A nanobody against a Halogeometricum DUF7344 protein

The target is a DUF7344 domain-containing protein from an unclassified Halogeometricum, and the binder is a 112-residue nanobody. All structures here are computed, and the effect of each edit is inferred from a model, not measured.

Target sequence: MTDSRPEQTSAPPSESGSALDSPPQDACYDVLADRRRRYAVESLGECQTPMAVADLADEVAAREHAAPLADVSDEERERVLISLHHLHLPKLADWEVVEYARERGNVSLTPEGERVRAFLDDVTDVLL

Starting nanobody: EVQLVESGGGLVQAGGSLRLSCVASGITISDAMLAWYRQPPGNERDWVATIFYTTSLDADSVKGRFTVSRDNAKNTLYLQMNSLEPEDTATYYCWDDDNEIWGQGTLVTVSS

Computed backbone of the complex, before any changes:
Amino acid sequence: MTDSRPEQTSAPPSESGSALDSPPQDACYDVLADRRRRYAVESLGECQTPMAVADLADEVAAREHAAPLADVSDEERERVLISLHHLHLPKLADWEVVEYARERGNVSLTPEGERVRAFLDDVTDVLL
Amino acid sequence: EVQLVESGGGLVQAGGSLRLSCVASGITISDAMLAWYRQPPGNERDWVATIFYTTSLDADSVKGRFTVSRDNAKNTLYLQMNSLEPEDTATYYCWDDDNEIWGQGTLVTVSS
């Protein structure tokens, strides 16, 4: 379990020990609620992982602007990078959607993250 | 060897202002990704604001009220807090993202 935040308790294991075994629904809603988080999960599913967080930020910035990276300002790329480091990747790691290896600056999808990505793909395919 | 020392916390009335400082040693802050976090009583630490090079980003909960900045000559990170609300009551921490080092924290109490 990779956690780039100091000693903040990580989320419990993704295993659900209750009579109800539908834990992915909350994570799917939380990912769907933020466009940047959706783009991050999609990019991790399309690229070879582990992925450098800086490369993920560039992929997300390009998606958000619907433009090649060369057309995205350095400031916007830095804003995406800051938000991934401090807001989105910690949340995705707490939800056990990603493994975030902070000392290496890498991130990858967990098995739960792959299930969330597949759900997001299905929702998008229905609309297209 | 990396050290972060916060100061400037205290008691302030709602609507008031405070400026927090974080003096760094053992690093050159001009290249660092530096952040403020806060821990309200009985709660987890929440991200507040980050500065990296000339770019900064604030959490939605403080947008428009707080400003992160730095003085490279003094190797000091600042948090200017305006329009303070009782919900801003917390221990505020400076964070060095690259070295994963916390400061000791400075308590801010906002009274109604």

Numbering runs sequentially along each chain, not by an antibody scheme. The starting design lies against a helical stretch of the target. From the binder's CDR2, Thr50, Phe52, Thr55 and Leu57 surround target Ile82. Binder Thr55 hydrogen bonds to target Glu78, and the Ser56 backbone to target Arg79. Target His86 accepts or donates hydrogen bonds with binder Thr50 and framework Tyr37, and rests against binder Met33 and Trp47. In CDR3, Asp97 and Glu100 form salt bridges with target Arg102.

Each candidate is made from the baseline, the best design so far, and compared with it. Edits always refer to binder residues.

Can you tell me whether Glu100Gly improves or worsens binding to the target?

Prediction: It improves it, and this candidate becomes the baseline. In CDR3, Glu100 pairs with target Arg102 but also lies near the like charge of target Glu103. Glycine keeps no steady contact, while binder Phe52 and Tyr53 gain packing on target Glu78. Relief from repulsion, or a more flexible loop, may outweigh the lost salt bridge.

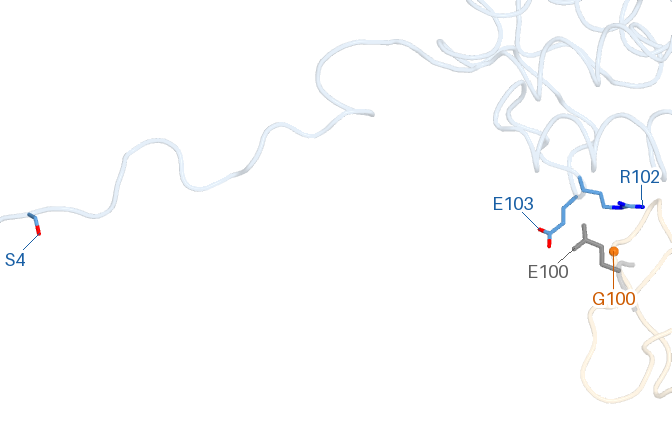
Glu100Gly near target Ser4, Arg102 and Glu103, with the old side chain gray, the new one orange and target residues blue. Each close-up shows one of several predicted models, with close polar atoms joined by dashes; the text counts only contacts that most of the models share.

Does Leu57Phe reduce the binder's affinity for the target?

Prediction: Yes, sharply. Leu57 in CDR2 rests on target Ile82 and Ser83, and with phenylalanine the model cannot place the binder reliably. A broad, rigid ring may fit this patch of helix less well than leucine does.

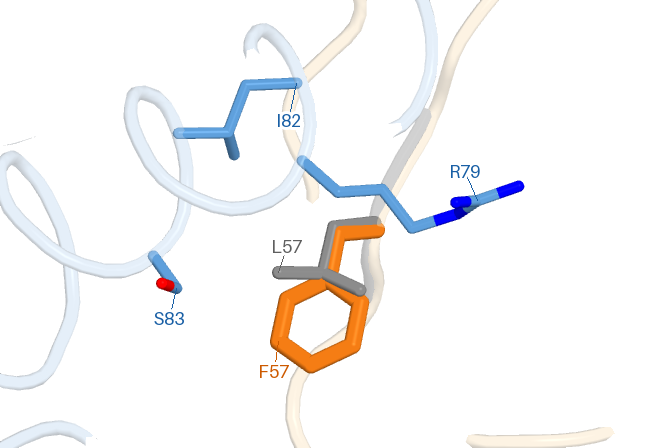
Leu57Phe laid onto the earlier pose, beside target Arg79, Ile82 and Ser83.

Is binding impaired by Asp97Tyr?

Prediction: Yes, severely, and no dependable pose emerges. With Glu100 gone, Asp97 supplies CDR3's remaining salt bridge to target Arg102. Tyrosine removes the charge and adds bulk, either of which could be responsible.

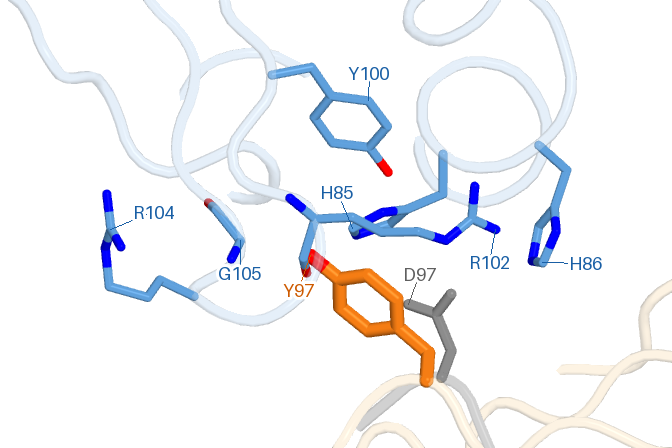
Asp97Tyr laid onto the earlier pose, among target His85, His86, Tyr100, Arg102, Arg104 and Gly105.

What does Thr50Met+Thr55Ile do to affinity for the target?

Prediction: It lowers it greatly, leaving the binder's position uncertain. Both threonines are in CDR2. Thr50 packs on target Ile82 and His86 and hydrogen bonds to the histidine. Thr55 lies against target Glu75, Glu78, Arg79 and Ile82 and hydrogen bonds to Glu78. Both replacements lack a hydroxyl, but this candidate cannot apportion the loss between them.

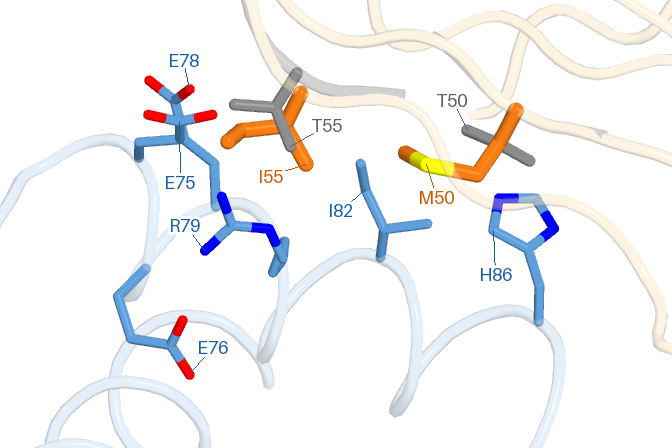
Thr50Met+Thr55Ile laid onto the earlier pose, with target Glu75, Glu76, Glu78, Arg79, Ile82 and His86.

What does Leu57Ile do to binding?

Prediction: It weakens binding. Isoleucine keeps the contact with target Ile82 but trades Ser83 for Arg79. It is the same size as leucine and branches closer to the backbone, so shape appears to matter here as well as hydrophobicity.

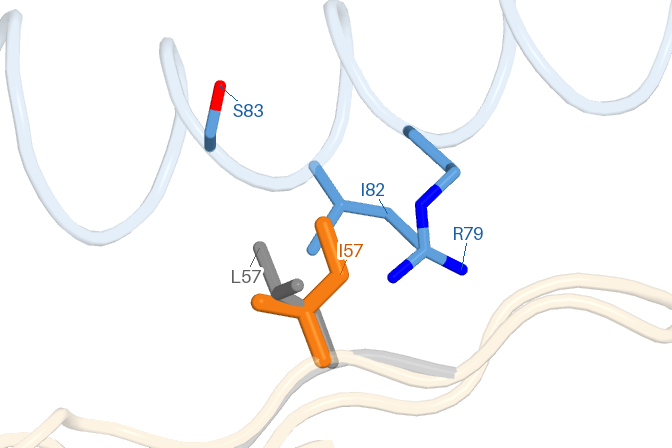
Leu57Ile beside target Arg79, Ile82 and Ser83.

How does Ala35Gln+Thr50Phe affect the binding of the nanobody?

Prediction: It impairs binding heavily, and the model settles on no clear arrangement. Ala35 in CDR1 only grazes target His86, while Thr50 hydrogen bonds to it. Enlarging both may crowd the histidine, though their separate effects are unknown.

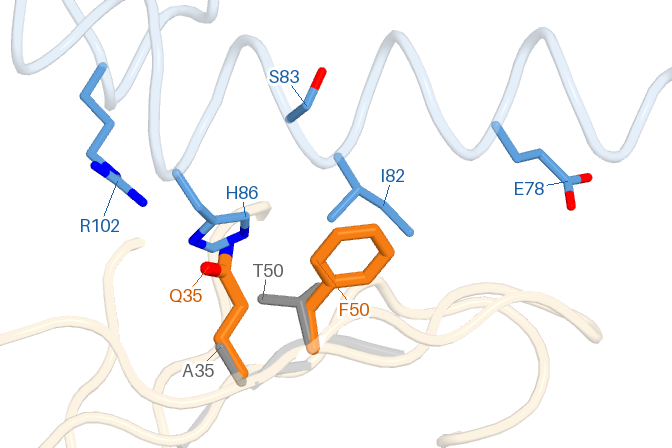
Ala35Gln+Thr50Phe laid onto the earlier pose, with target Glu78, Ile82, Ser83, His86 and Arg102.

Can you tell me whether Thr50Pro improves or worsens binding?

Prediction: It worsens it greatly, with no trustworthy pose. Proline is compact, but it cannot reproduce threonine's hydrogen bond to target His86. It also lacks a backbone NH, which may disturb the strand leading into CDR2.

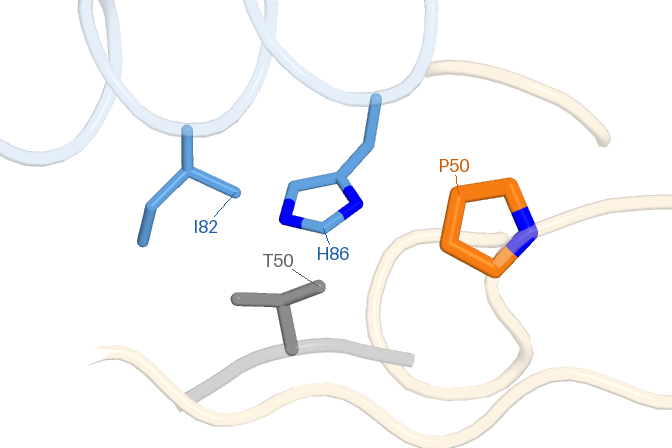
Thr50Pro laid onto the earlier pose, beside target Ile82 and His86.

Does Thr50Leu reduce affinity for the target?

Prediction: Yes, steeply, and the placement is again unresolved. Leucine might seem a natural partner for target Ile82, but it is larger than threonine and offers His86 no hydrogen bond. Every replacement tried here lacks the hydroxyl, which suggests that it matters.

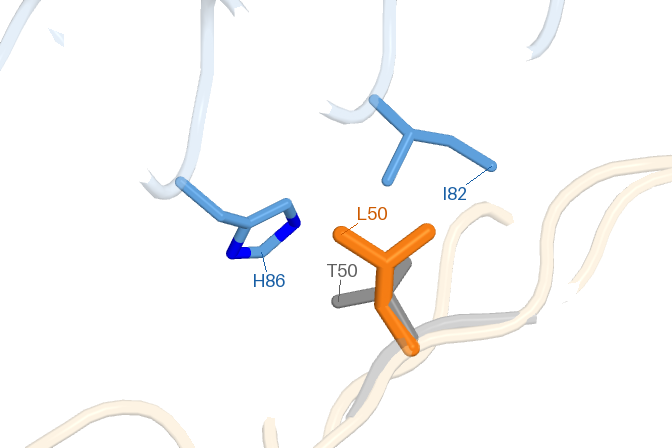
Thr50Leu laid onto the earlier pose, beside target Ile82 and His86.

Is binding impaired by Leu57Trp?

Prediction: Yes, badly, and no convincing complex forms in the model. Tryptophan puts a double ring where leucine meets target Ile82 and Ser83. Like phenylalanine, it probably suits that surface poorly.

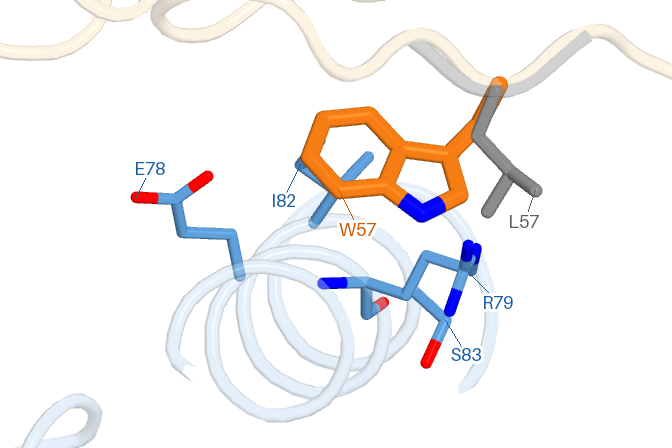
Leu57Trp laid onto the earlier pose, with target Glu78, Arg79, Ile82 and Ser83.

What does Thr54Ala do to affinity?

Prediction: It leaves it about unchanged, so the baseline stays. Thr54 in CDR2 merely brushes target Glu78, and alanine makes no lasting contact. This threonine seems to contribute little.

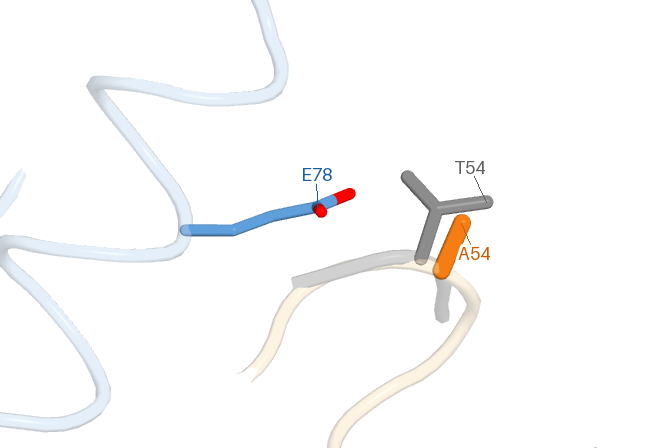
Thr54Ala near target Glu78.

What does Tyr53Ser+Thr55Tyr do to binding?

Prediction: It weakens binding greatly, and the pose becomes unreliable. In CDR2, Tyr53 packs on target Glu78 and Thr55 hydrogen bonds to it. The pair removes a ring from one position and adds one where a small residue lies close against the helix. Either could do the damage.

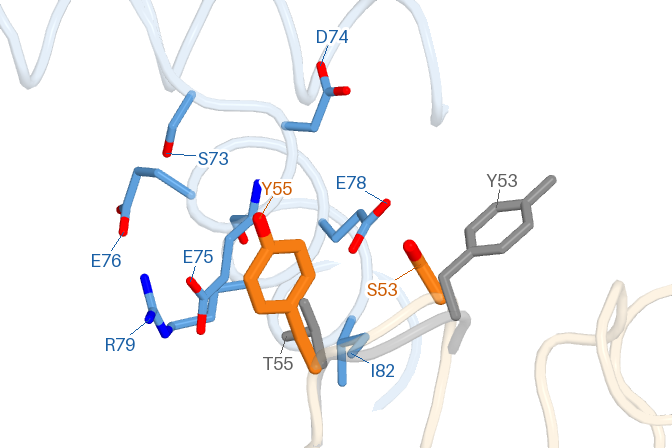
Tyr53Ser+Thr55Tyr laid onto the earlier pose, with target Ser73, Asp74, Glu75, Glu76, Glu78, Arg79 and Ile82.

How does Thr55Ile alone affect binding?

Prediction: It impairs binding severely, with no settled pose. Isoleucine keeps threonine's branching but swaps the hydroxyl for a larger nonpolar group, probably a poor match for target Glu78 and its charged neighbours. This edit is enough to explain the result of Thr50Met+Thr55Ile, though that does not clear the methionine.

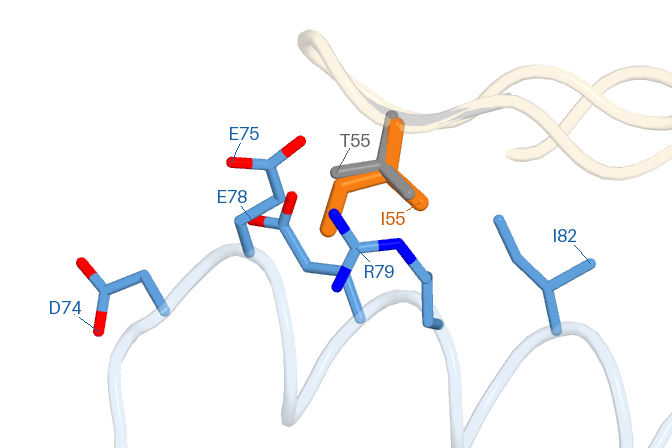
Thr55Ile laid onto the earlier pose, with target Asp74, Glu75, Glu78, Arg79 and Ile82.

Can you tell me whether Leu57Tyr improves or worsens binding?

Prediction: It worsens it markedly, and the model again struggles to position the binder. Tyrosine's hydroxyl could in principle pair with target Ser83, yet it fares like the other aromatics. The ring is the likely common problem.

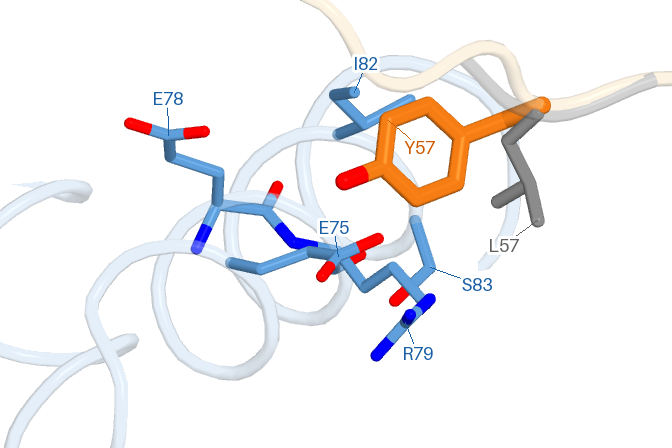
Leu57Tyr laid onto the earlier pose, with target Glu75, Glu78, Arg79, Ile82 and Ser83.

Does Tyr53Arg reduce affinity for the target?

Prediction: No, it raises it, and the edit joins Glu100Gly in the baseline. Arginine preserves tyrosine's packing on target Glu78 and adds a salt bridge to it. A long side chain with a positive tip plausibly suits this acidic end of the helix.

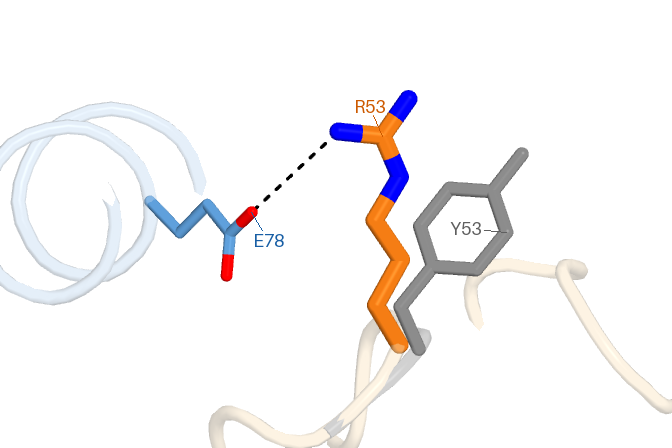
Tyr53Arg beside target Glu78, with the old binder laid onto the new pose.

Is binding impaired by Ser56Ala+Trp95Tyr?

Prediction: Not at all; it is enhanced, and both edits carry forward. Ser56 in CDR2 has only a faint contact with target Arg79, which alanine gives up. Trp95 in CDR3 skims target His86 and Arg102, and tyrosine skims only Arg102. Binder Asp97 gains packing on His86, perhaps because the smaller ring leaves room, but neither edit can be credited alone.

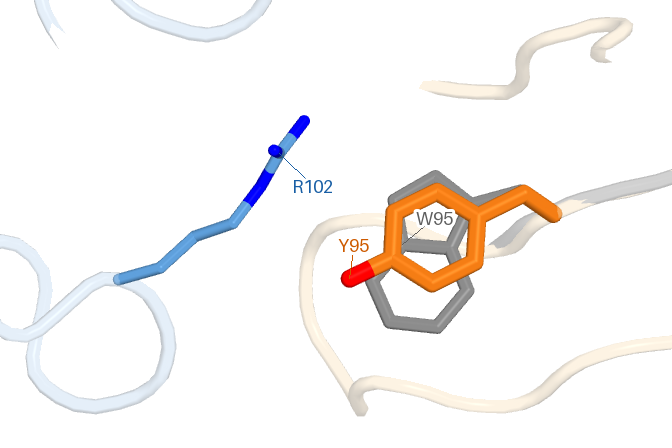
Trp95Tyr near target Arg102, with the old binder laid onto the new pose.

What does Leu57Phe+Tyr95His do to affinity?

Prediction: It lowers it greatly. Phenylalanine touches target Arg79 as well as Ile82 and Ser83, while histidine loses tyrosine's light contact with target Arg102. Hydrogen bonds appear from binder Trp47, Thr54 and Asp97 to target His86, Glu78 and His85, respectively. However, binder Arg53 and Asp97 lose their salt bridges, and Asp97 no longer packs on His86, so the new bonds seem a poor exchange. Leu57Phe is suspect from its showing on an earlier baseline, but the histidine's share is unknown.

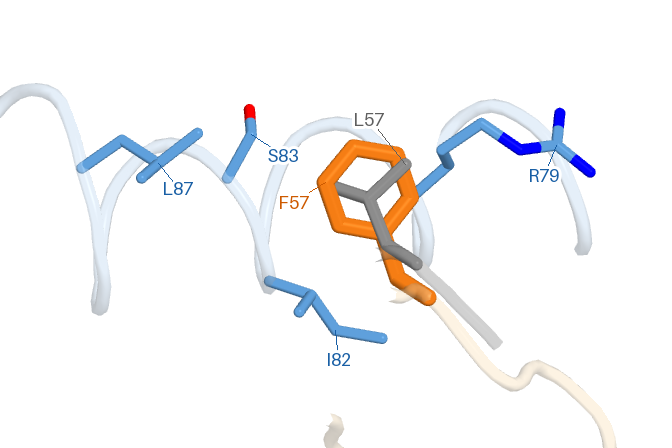
Leu57Phe beside target Arg79, Ile82, Ser83 and Leu87.

What does Leu57Thr do to binding?

Prediction: It weakens binding. The shorter threonine reaches target Ile82 but not Ser83. Binder Trp47 gains packing on Ile82, and Asp97 packs on and hydrogen bonds to target His85. Meanwhile binder Tyr37 loses packing on His86, as do Phe52 and Arg53 on Glu78. As with isoleucine, early branching may spoil leucine's fit.

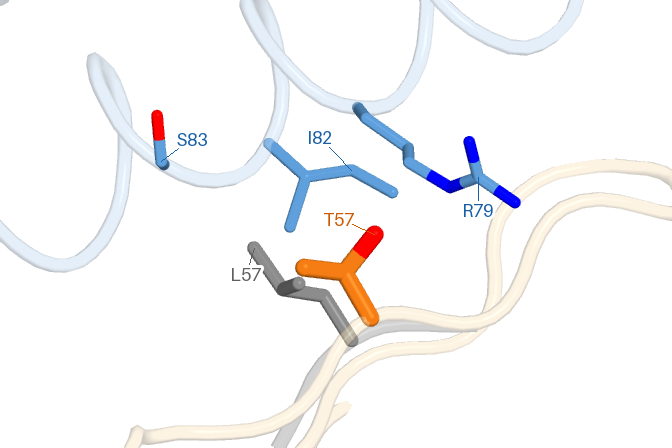
Leu57Thr beside target Arg79, Ile82 and Ser83.

How does Ser30Arg affect binding?

Prediction: It leaves binding essentially unchanged, and the edit is not kept. Neither residue at this CDR1 position makes steady contact with the target, so the added charge apparently finds no partner.

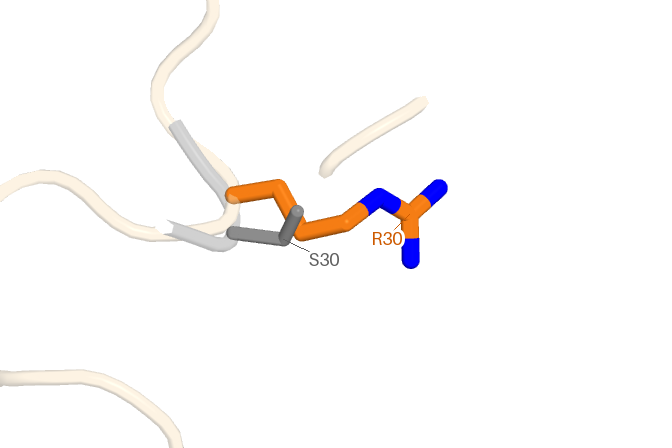
Ser30Arg, with no target residue close enough to be drawn.

Can you tell me whether Asn99Arg improves or worsens binding?

Prediction: Neither; it looks neutral, and the baseline stands. Although it lies in CDR3 near Asp97, position 99 has no consistent target contact as either asparagine or arginine.

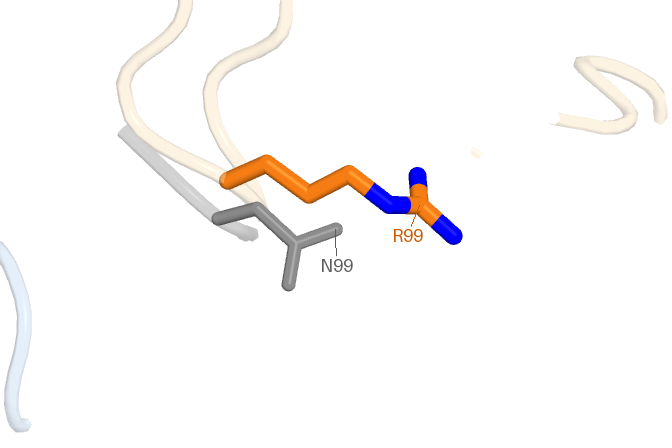
Asn99Arg, with no target residue near enough to be shown.

The best design overall carries Tyr53Arg+Ser56Ala+Trp95Tyr+Glu100Gly. It is predicted to bind far better than the start, although its modelled interface is only moderately confident.

Final nanobody: EVQLVESGGGLVQAGGSLRLSCVASGITISDAMLAWYRQPPGNERDWVATIFRTTALDADSVKGRFTVSRDNAKNTLYLQMNSLEPEDTATYYCYDDDNGIWGQGTLVTVSS

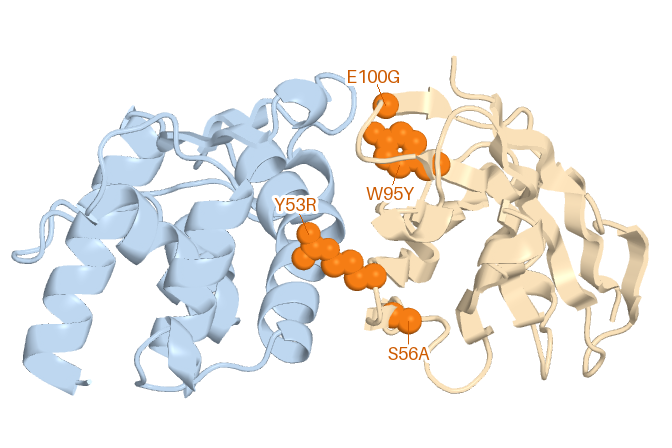
The final complex, with the target pale blue, the binder pale orange and side chains that differ from the start as orange spheres.

Against this target, the predictions favor a close fit along the helix bearing Glu78, Ile82 and His86. The binder needs small hydroxyl-bearing side chains at 50 and 55, where threonines hydrogen bond to target His86 and Glu78, and leucine at 57 to cover target Ile82 and Ser83. Binder Met33, Tyr37, Trp47 and Phe52 complete that surface, though they are untested. Charge is favored where it has a direct partner: binder Arg53 with target Glu78, and binder Asp97 with target Arg102. Binder Ala56 and Tyr95 are favored as a pair, while the edits tried at 30, 54 and 99 make little difference.

The predictions argue against giving up the hydroxyl at binder position 50 or 55, placing aromatics or residues that branch near the backbone at 57, and putting tyrosine at 97. They also prefer glycine to glutamate at 100, where the acid's salt bridge comes with a like charge nearby on target Glu103.